# Reshaping a nanobody interface on a bacterial HNH nuclease domain protein

Target, a bacterial HNH nuclease domain-containing protein: MSASKRRRVLDIIATDNTFERTDFRGREVWLGKCLHCNAHLMVDLNGDPISRATIEHIIPRTHGGTDALENLGLACARCNQGKGSRHDPRYNKDARAQELVARLQARRRERWRIPEAPDSED

Starting nanobody: EVQLVESGGGLVQAGGSLRLSCAASGSTIKDSIMRWYRQAPGKQRELVASIGGEGFTAYVDSVKGRFTISRDNAENTLYLQMNSLKPEDTAVYYCWDGKYLYGGPHYWGQGTQVTVSS

Structure prediction before any mutation:
């Protein structure tokens, strides 16, 4: 994973209150929840996923979604495999698709947190 | 060149209100995370409030319910409405602009003084 993607993952974690530092098999990791299904996700302290987690745009870029952190979350591999249909232009008009976006937006808002301090880059 | 210019500071009595502004130039704040920090004499600079590019806000506990961070992307300006001011709110207030929390670039304003008298 590129350095910029790792930083983006860490920014998402910093603003998601389901992610906590915890010990897993002798190493400290970020343990939190998939935005879609609440399955546990593990990410190392450098921002590399230990479980197969990916960055999720709540509103896809192809439908006008931004790169703002409010529009981003982490998703597990299972939920990511359904992601392709979200880029279909007809998907945007489906009432079910609109309900999914609204639910993810509400969940991202509920999980939103202020980082305790700006992270040191030392 | 990106510049952040704070204004609206001053002297106010306890219980009073002030509205701080931070005018950005040289780049849009549209998708940036924007923050207000403050630094009292002899203390470390501390985060006060944060607002995301799409308007999600967060506050430190000491200002919740009293301070409101907001943004106007059309005016390229960040605001802090400060109500029910207390002497312990006395500080230099700084505007901060970041596209990301990690990595850069990050920009700081030069600060505006807020003084709350009892």
């Amino acid at each position: 994973m590129s350095a910029s993607k790792r930083r983006r993952v860490l920014d998402i974690i910093a603003t998601d209150n389901t992610f906590e530092r915890t010990d897993f098999r002798g190493r400290e990791v970020w343990l939190g929840k998939c935005l879609h299904c609440n399955a546990h996700l593990m990410v190392d302290l450098n921002g590399d996923p230990i479980s197969r987690a990916t960055i999720e745009h709540i509103i896809p870029r192809t439908h006008g979604g931004t790169d703002a952190l409010e529009n981003l979350g982490l998703a597990c591999a299972r939920c990511n495999q359904g992601k392709g249909s979200r880029h279909d232009p007809r998907y945007n008009k489906d009432a079910r698709a609109q309900e999914l976006v609204a639910r993810l937006q509400a969940r991202r808002r509920e999980r939103w947190r202020i980082p305790e301090a700006p992270d040191s880059e030392d | 060149e990106v510049q952040l210019v704070e204004s609206g500071g001053g002297l106010v009595q306890a219980g009073g209100s002030l509205r701080l502004s931070c005018a950005a130039s040289g780049s849009t704040i549209k998708d940036s995370i924007m923050r207000w920090y403050r630094q009292a004499p002899g203390k470390q600079r501390e985060l006060v409030a944060s607002i995301g590019g799409e308007g999600f806000t967060a506050y430190v506990d000491s200002v919740k319910g009293r301070f409101t961070i907001s943004r106007d992307n059309a005016e390229n300006t960040l605001y802090l409405q400060m109500n029910s001011l207390k002497p312990e709110d006395t500080a230099v207030y700084y505007c901060w602009d970041g596209k990301y929390l990690y990595g850069g670039p990050h920009y700081w304003g030069q600060g505006t003084q807020v003084t709350v008298s009892s």

The site combined helical and loop surfaces of the target. The nanobody's CDR2 met the stretch from T66 to E70 and reached across to R108, R109, W112 and I114. Its CDR3 lay against the helix bearing R7, R8, L10 and D11, and also touched P115. Numbering runs sequentially along each chain, without an antibody scheme.

All structures and binding outcomes here were computed, and none was measured. Each design was made from the best one so far, the incumbent, and compared with it. Substitutions are always in the nanobody.

## Design 1: G53I+G104W

The predicted effect of G53I+G104W was strongly negative. G53 in CDR2 had hydrogen-bonded through its backbone to target E70, while G104 in CDR3 grazed target R7. No reliable pose emerged. Large side chains may have crowded the interface or strained turns that suited glycine, but the two substitutions could not be judged separately.

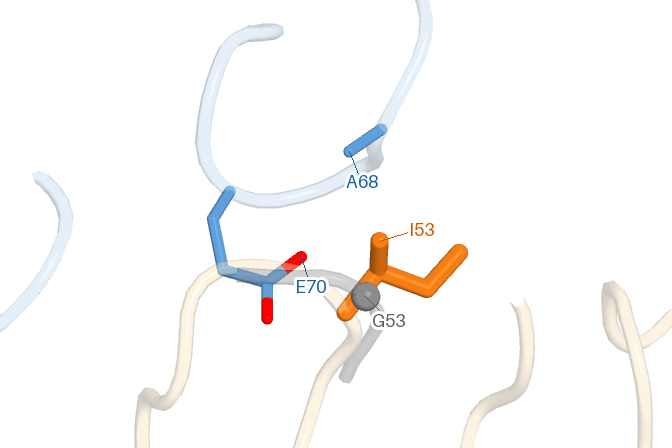
G53I beside target A68 and E70, with the old side chain gray, the new one orange and target residues blue, as in all close-ups. The close-ups each come from a single predicted structure, whose polar contacts are dashed; the description keeps to bonds found in a majority of the models.

## Design 2: S50Q+G52L

S50Q+G52L also had a large negative predicted effect. In CDR2, S50 had made no consistent contact and G52 only brushed target E70. The variant's placement was uncertain. Sparse contact need not mean spare room, and either longer side chain could have disturbed the loop's approach.

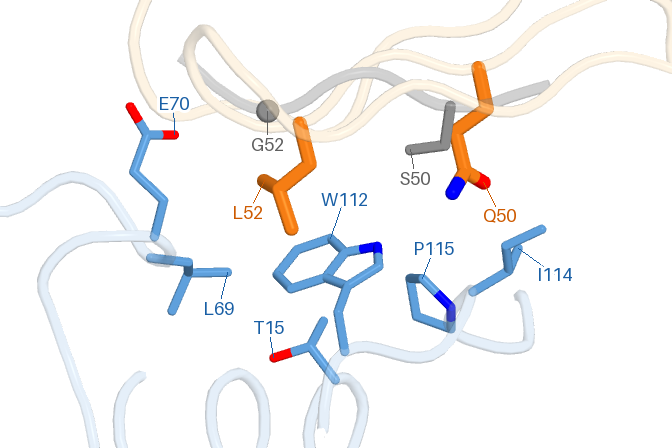
S50Q and G52L with target L69, E70, W112, I114 and P115.

## Design 3: L101H+Y102Q

For L101H+Y102Q, the prediction was sharply negative. Both original CDR3 residues had made backbone hydrogen bonds to target D11 and packed against it, with L101 also reaching P115 and Y102 reaching R7 and L10. No convincing complex was found. The more polar pair probably offered too little nonpolar surface to seat the loop.

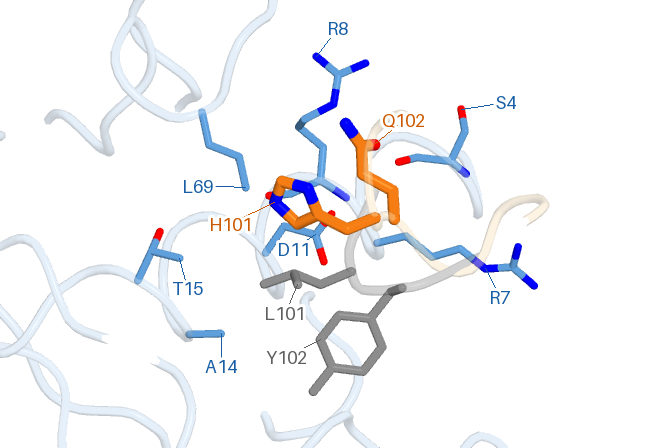
L101H and Y102Q laid onto the earlier pose, near target R7, D11, A14 and L69.

## Design 4: T57N+Y102N

T57N+Y102N was strongly negative in its predicted effect. T57 in CDR2 had only skimmed target R109 and W112, whereas Y102 rested on the D11 helix. With no dependable pose, losing the aromatic ring was the likelier explanation, although T57N could have contributed.

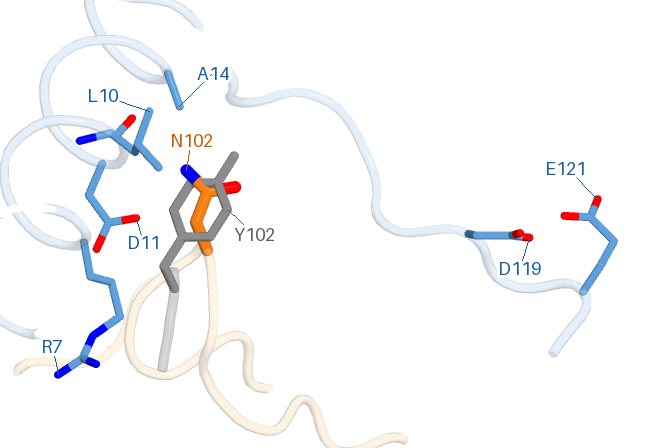
Y102N with target R7, L10, D11 and A14.

## Design 5: G53S+Y100W

The predicted effect of G53S+Y100W was positive, and this design became the incumbent. S53 retained the backbone hydrogen bond to target E70. In CDR3, Y100 had hydrogen-bonded to and packed against target R8; W100 gave up that bond but lay against both R8 and D11.

A broad indole suits an arginine side chain and may have covered the helix better, though neither substitution was tested alone. The gain came despite nanobody E54 now sitting near the like charge of target E70.

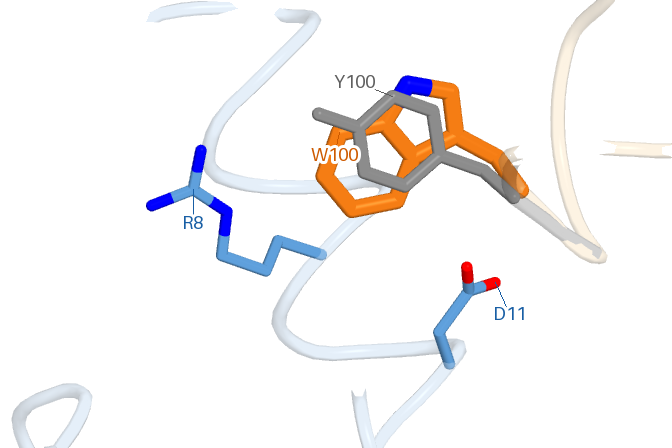
Y100W with target R8 and D11.

## Design 6: S53W+Y102E

With S53W+Y102E, the predicted effect was heavily negative. S53 had bonded through its backbone to target E70, and Y102 to D11, but the variant could not be placed with confidence. Tryptophan may have overfilled the CDR2 turn, while glutamate would have replaced ring packing with a negative charge near D11.

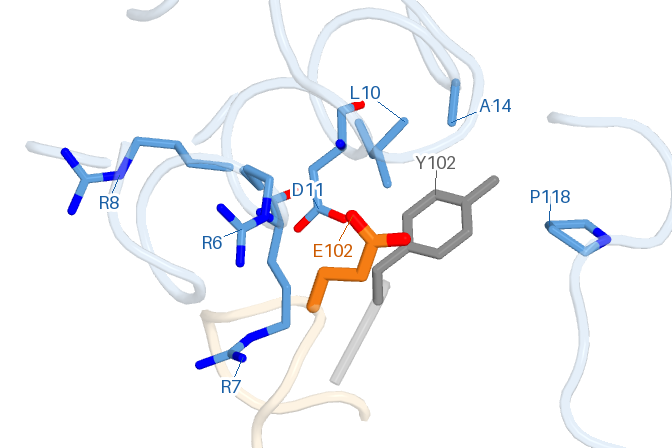
Y102E laid onto the earlier pose, near target R7, L10 and D11.

## Design 7: F56L

F56L alone had a strongly negative predicted effect. F56 in CDR2 had packed against target E70, R108, R109 and W112, besides making a backbone hydrogen bond to E70. Leucine yielded no credible pose. Hydrophobicity was evidently insufficient: a flat aromatic face probably fitted among the arginines and tryptophan as a smaller, branched side chain could not.

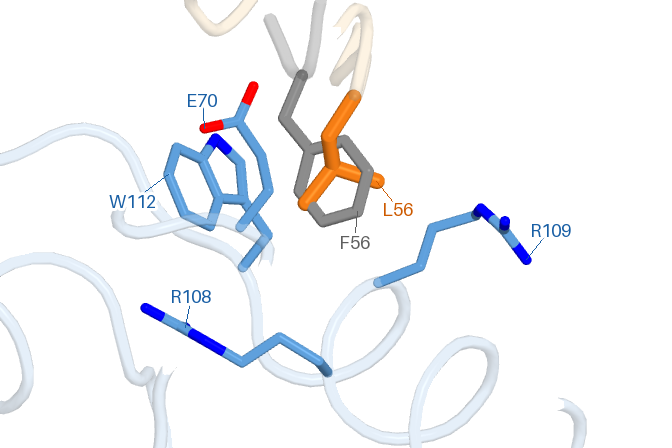
F56L with target E70, R108, R109 and W112.

## Design 8: S53Y+A58L

The prediction for S53Y+A58L was steeply negative. S53 had belonged to the CDR2 backbone contact with target E70, and A58 had fitted against target R113 and I114. The binding mode became uncertain. Both substitutions added bulk where small residues approached the target closely, so either might have held CDR2 away.

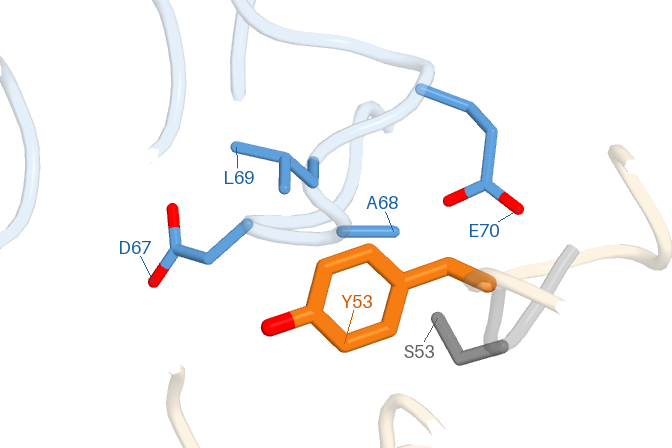
S53Y laid onto the earlier pose, near target D67, A68, L69 and E70.

## Design 9: A58S

A58S had a negative predicted effect. Alanine had packed against target R113 and I114; serine kept I114, lost R113 and hydrogen-bonded to W112. Nanobody L101 also regained contact with target P115. The new bond may not have repaid the cost of removing water from a hydroxyl beside a nonpolar surface.

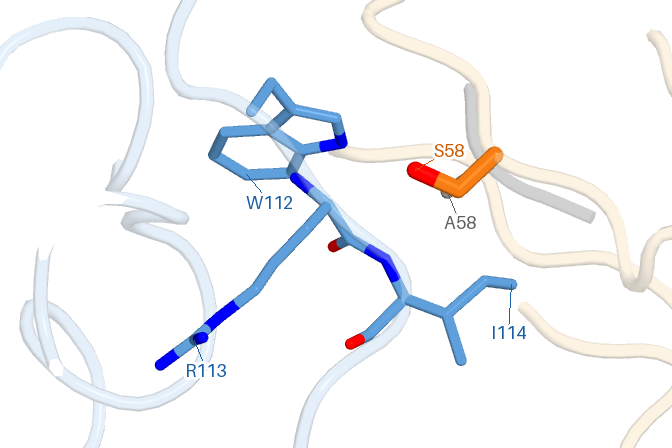
A58S with target W112, R113 and I114.

## Design 10: G52S+Y59P

For G52S+Y59P, the predicted effect was large and negative. These CDR2 residues had made only glancing contacts, G52 with target E70 and Y59 with I114, yet no trustworthy pose remained. The cause may have lain within the nanobody, since proline removes a backbone hydrogen-bond donor and serine restricts conformations open to glycine.

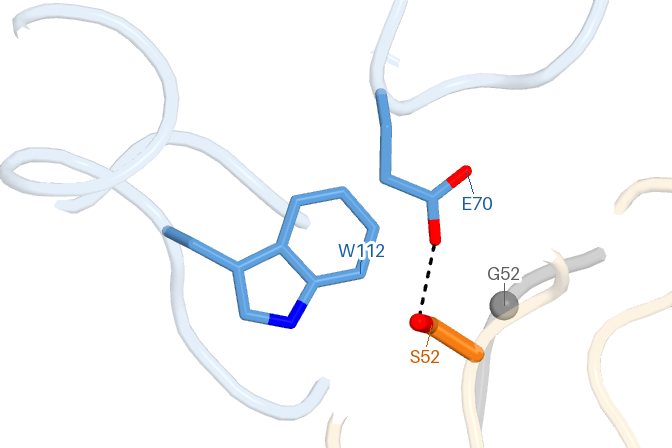
G52S with target E70 and W112.

## Design 11: I33H+L101R

I33H+L101R gave a strongly negative prediction. I33 in CDR1 had packed against target L69, and L101 had provided packing and a backbone hydrogen bond at target D11. Arginine could in principle pair with that aspartate, but no firm pose supported this. Making both hydrophobic positions polar probably cost more than any attraction returned.

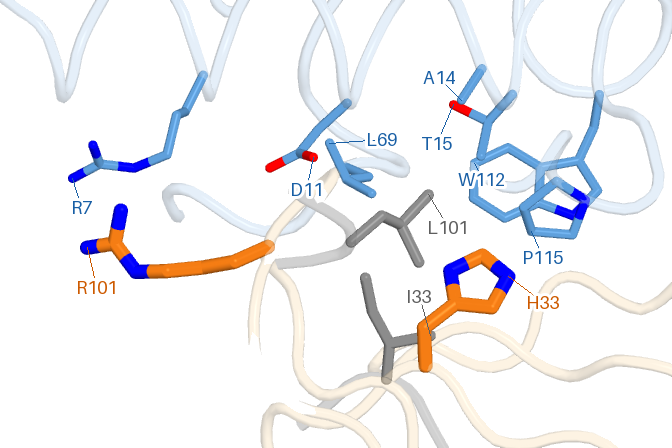
I33H and L101R with target D11, A14, T15, L69 and P115.

## Design 12: Y59F

The predicted effect of Y59F was essentially neutral, and the incumbent stayed. Both rings made only slight contact with target I114, suggesting that the tyrosine hydroxyl contributed little.

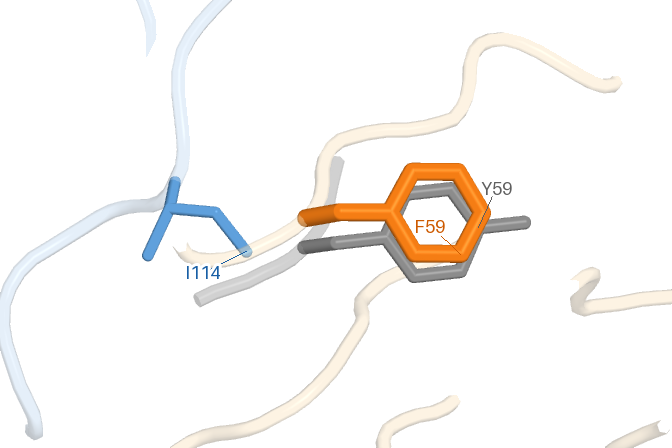
Y59F with target I114.

## Design 13: F56N+G103L

F56N+G103L had a severely negative predicted effect. It removed the ring lying among target E70, R108, R109 and W112, and enlarged a CDR3 glycine that just reached target R7. No pose was well defined. Given F56L, loss of the ring could have sufficed, leaving the role of G103L unknown.

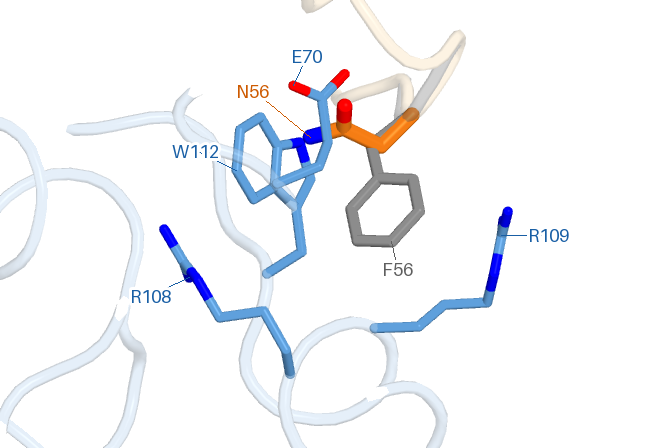
F56N laid onto the earlier pose, near target E70, R108, R109 and W112.

## Design 14: G55S

Even alone, G55S was strongly negative in the prediction. G55 had joined its CDR2 neighbours in backbone hydrogen bonding to target E70, and serine left no reliable pose. Such sensitivity to a small side chain suggested that the turn needed glycine's backbone freedom, or had no room to spare.

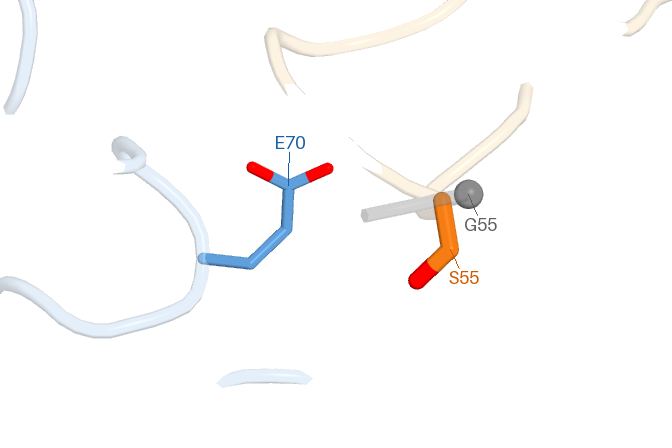
G55S with target E70.

## Design 15: L101I

L101I had a positive predicted effect and was carried into the new incumbent. Isoleucine preserved leucine's backbone hydrogen bond and packing at target D11 and added packing against P115, which nanobody R35 now touched too. Since the two side chains are isomers, the benefit probably came from shape, with branching nearer the backbone fitting this space better.

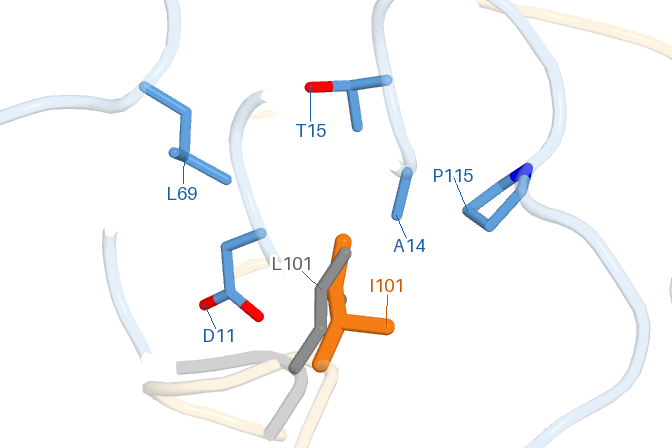
L101I with target D11, A14, T15, L69 and P115.

## Design 16: Y59H+Y102L

The predicted effect of Y59H+Y102L was strongly negative. H59 grazed target I114 as tyrosine had. L102 kept the packing on target L10 and the backbone hydrogen bond to D11, and added one to R7. These contacts did not explain the decline, and either lost tyrosine could have been responsible.

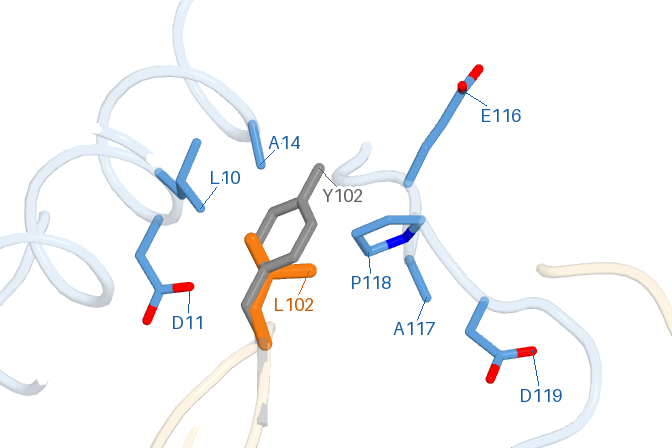
Y102L with target L10, D11, A14, E116 and A117.

## Design 17: S53K+G55Y

For S53K+G55Y, the prediction was again deeply negative. Both positions had made backbone hydrogen bonds to target E70, and the variant had no convincing placement. Lysine might have complemented E70, but since even serine was poorly tolerated at 55, tyrosine there could have masked any benefit.

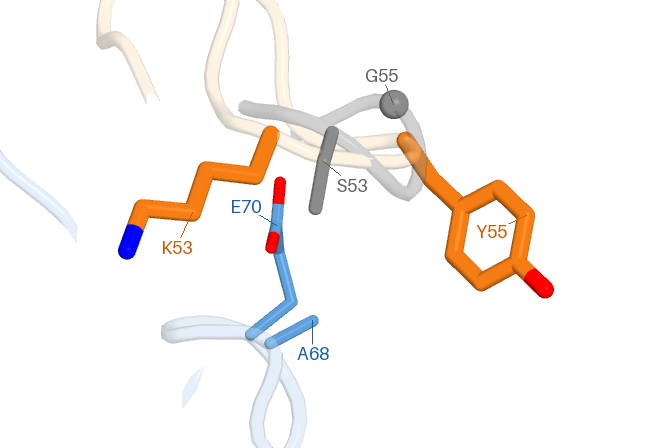
S53K and G55Y with target A68 and E70.

## Design 18: I101Y

I101Y produced a large negative predicted effect. Isoleucine had fitted between target D11 and P115 while its backbone bonded to D11; tyrosine gave no dependable pose. Its long, rigid ring and hydroxyl probably did not suit a space that accepted leucine and isoleucine.

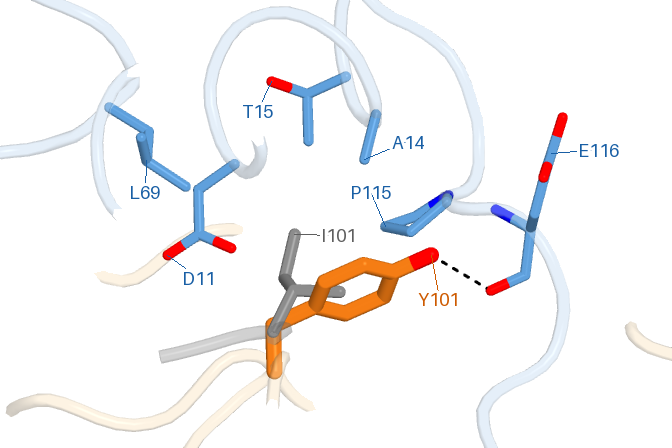
I101Y with target D11, A14, T15, L69 and P115.

## Design 19: S50V

The predicted effect of S50V was positive, making it the incumbent. Serine had scarcely reached target I114, whereas valine packed against both I114 and P115. Nanobody I101 gained contacts with target T15 and L69, while nanobody R35 lost its contact with P115. A compact hydrocarbon side chain probably filled a gap beside this nonpolar loop and helped the neighbouring surfaces settle together.

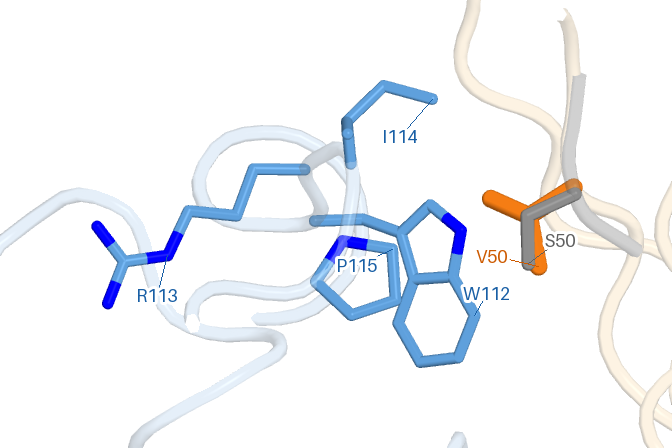
S50V with target W112, R113, I114 and P115.

## The resulting nanobody

The best design overall carried S50V+G53S+Y100W+L101I. Its predicted improvement over the start was large, and its interface was modelled with confidence.

Final sequence: EVQLVESGGGLVQAGGSLRLSCAASGSTIKDSIMRWYRQAPGKQRELVAVIGSEGFTAYVDSVKGRFTISRDNAENTLYLQMNSLKPEDTAVYYCWDGKWIYGGPHYWGQGTQVTVSS

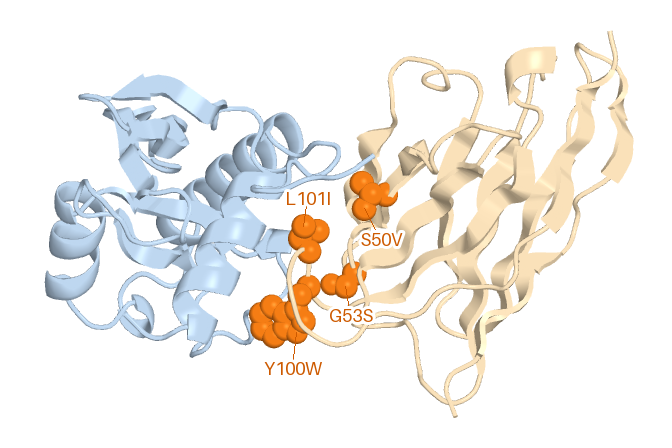
The final complex, with the target pale blue, the nanobody pale orange and side chains differing from the start shown as orange spheres.

## What the predictions favor at this site

Around target E70, the predictions favored a compact CDR2 turn, with nanobody residues 53 to 56 supplying backbone hydrogen bonds and E54 also bonding to target T66. Glycine was preferred at 55, and glycine or serine fitted at 53. F56 appeared to need its aromatic ring against target R108, R109 and W112.

Target I114 and P115 favored nonpolar partners. Nanobody L47 and V50 packed against both, with A58 and V60 adding cover on I114. Valine outperformed serine at 50, as did alanine at 58.

Along the D11 helix, the preferred CDR3 presented a large aromatic at 100, a branched aliphatic at 101 and tyrosine at 102. In the final model, W100 lay against target R7 and R8, and I101 touched D11, A14, T15, L69 and P115. Y102 packed against target L10, A14 and A117 and hydrogen-bonded to the E116 backbone. Residues 101 and 102 both kept their backbone bonds to D11.

The clearest substitutions to avoid were F56L, G55S and I101Y, with a smaller predicted penalty for A58S. Bulk at 52 or 53, polar residues at 101 and replacement of Y102 were also disfavored, although that evidence came only from paired substitutions. Overall, the predictions favored preserving the backbone bonds to target E70 and D11 while refining the nonpolar fit around them.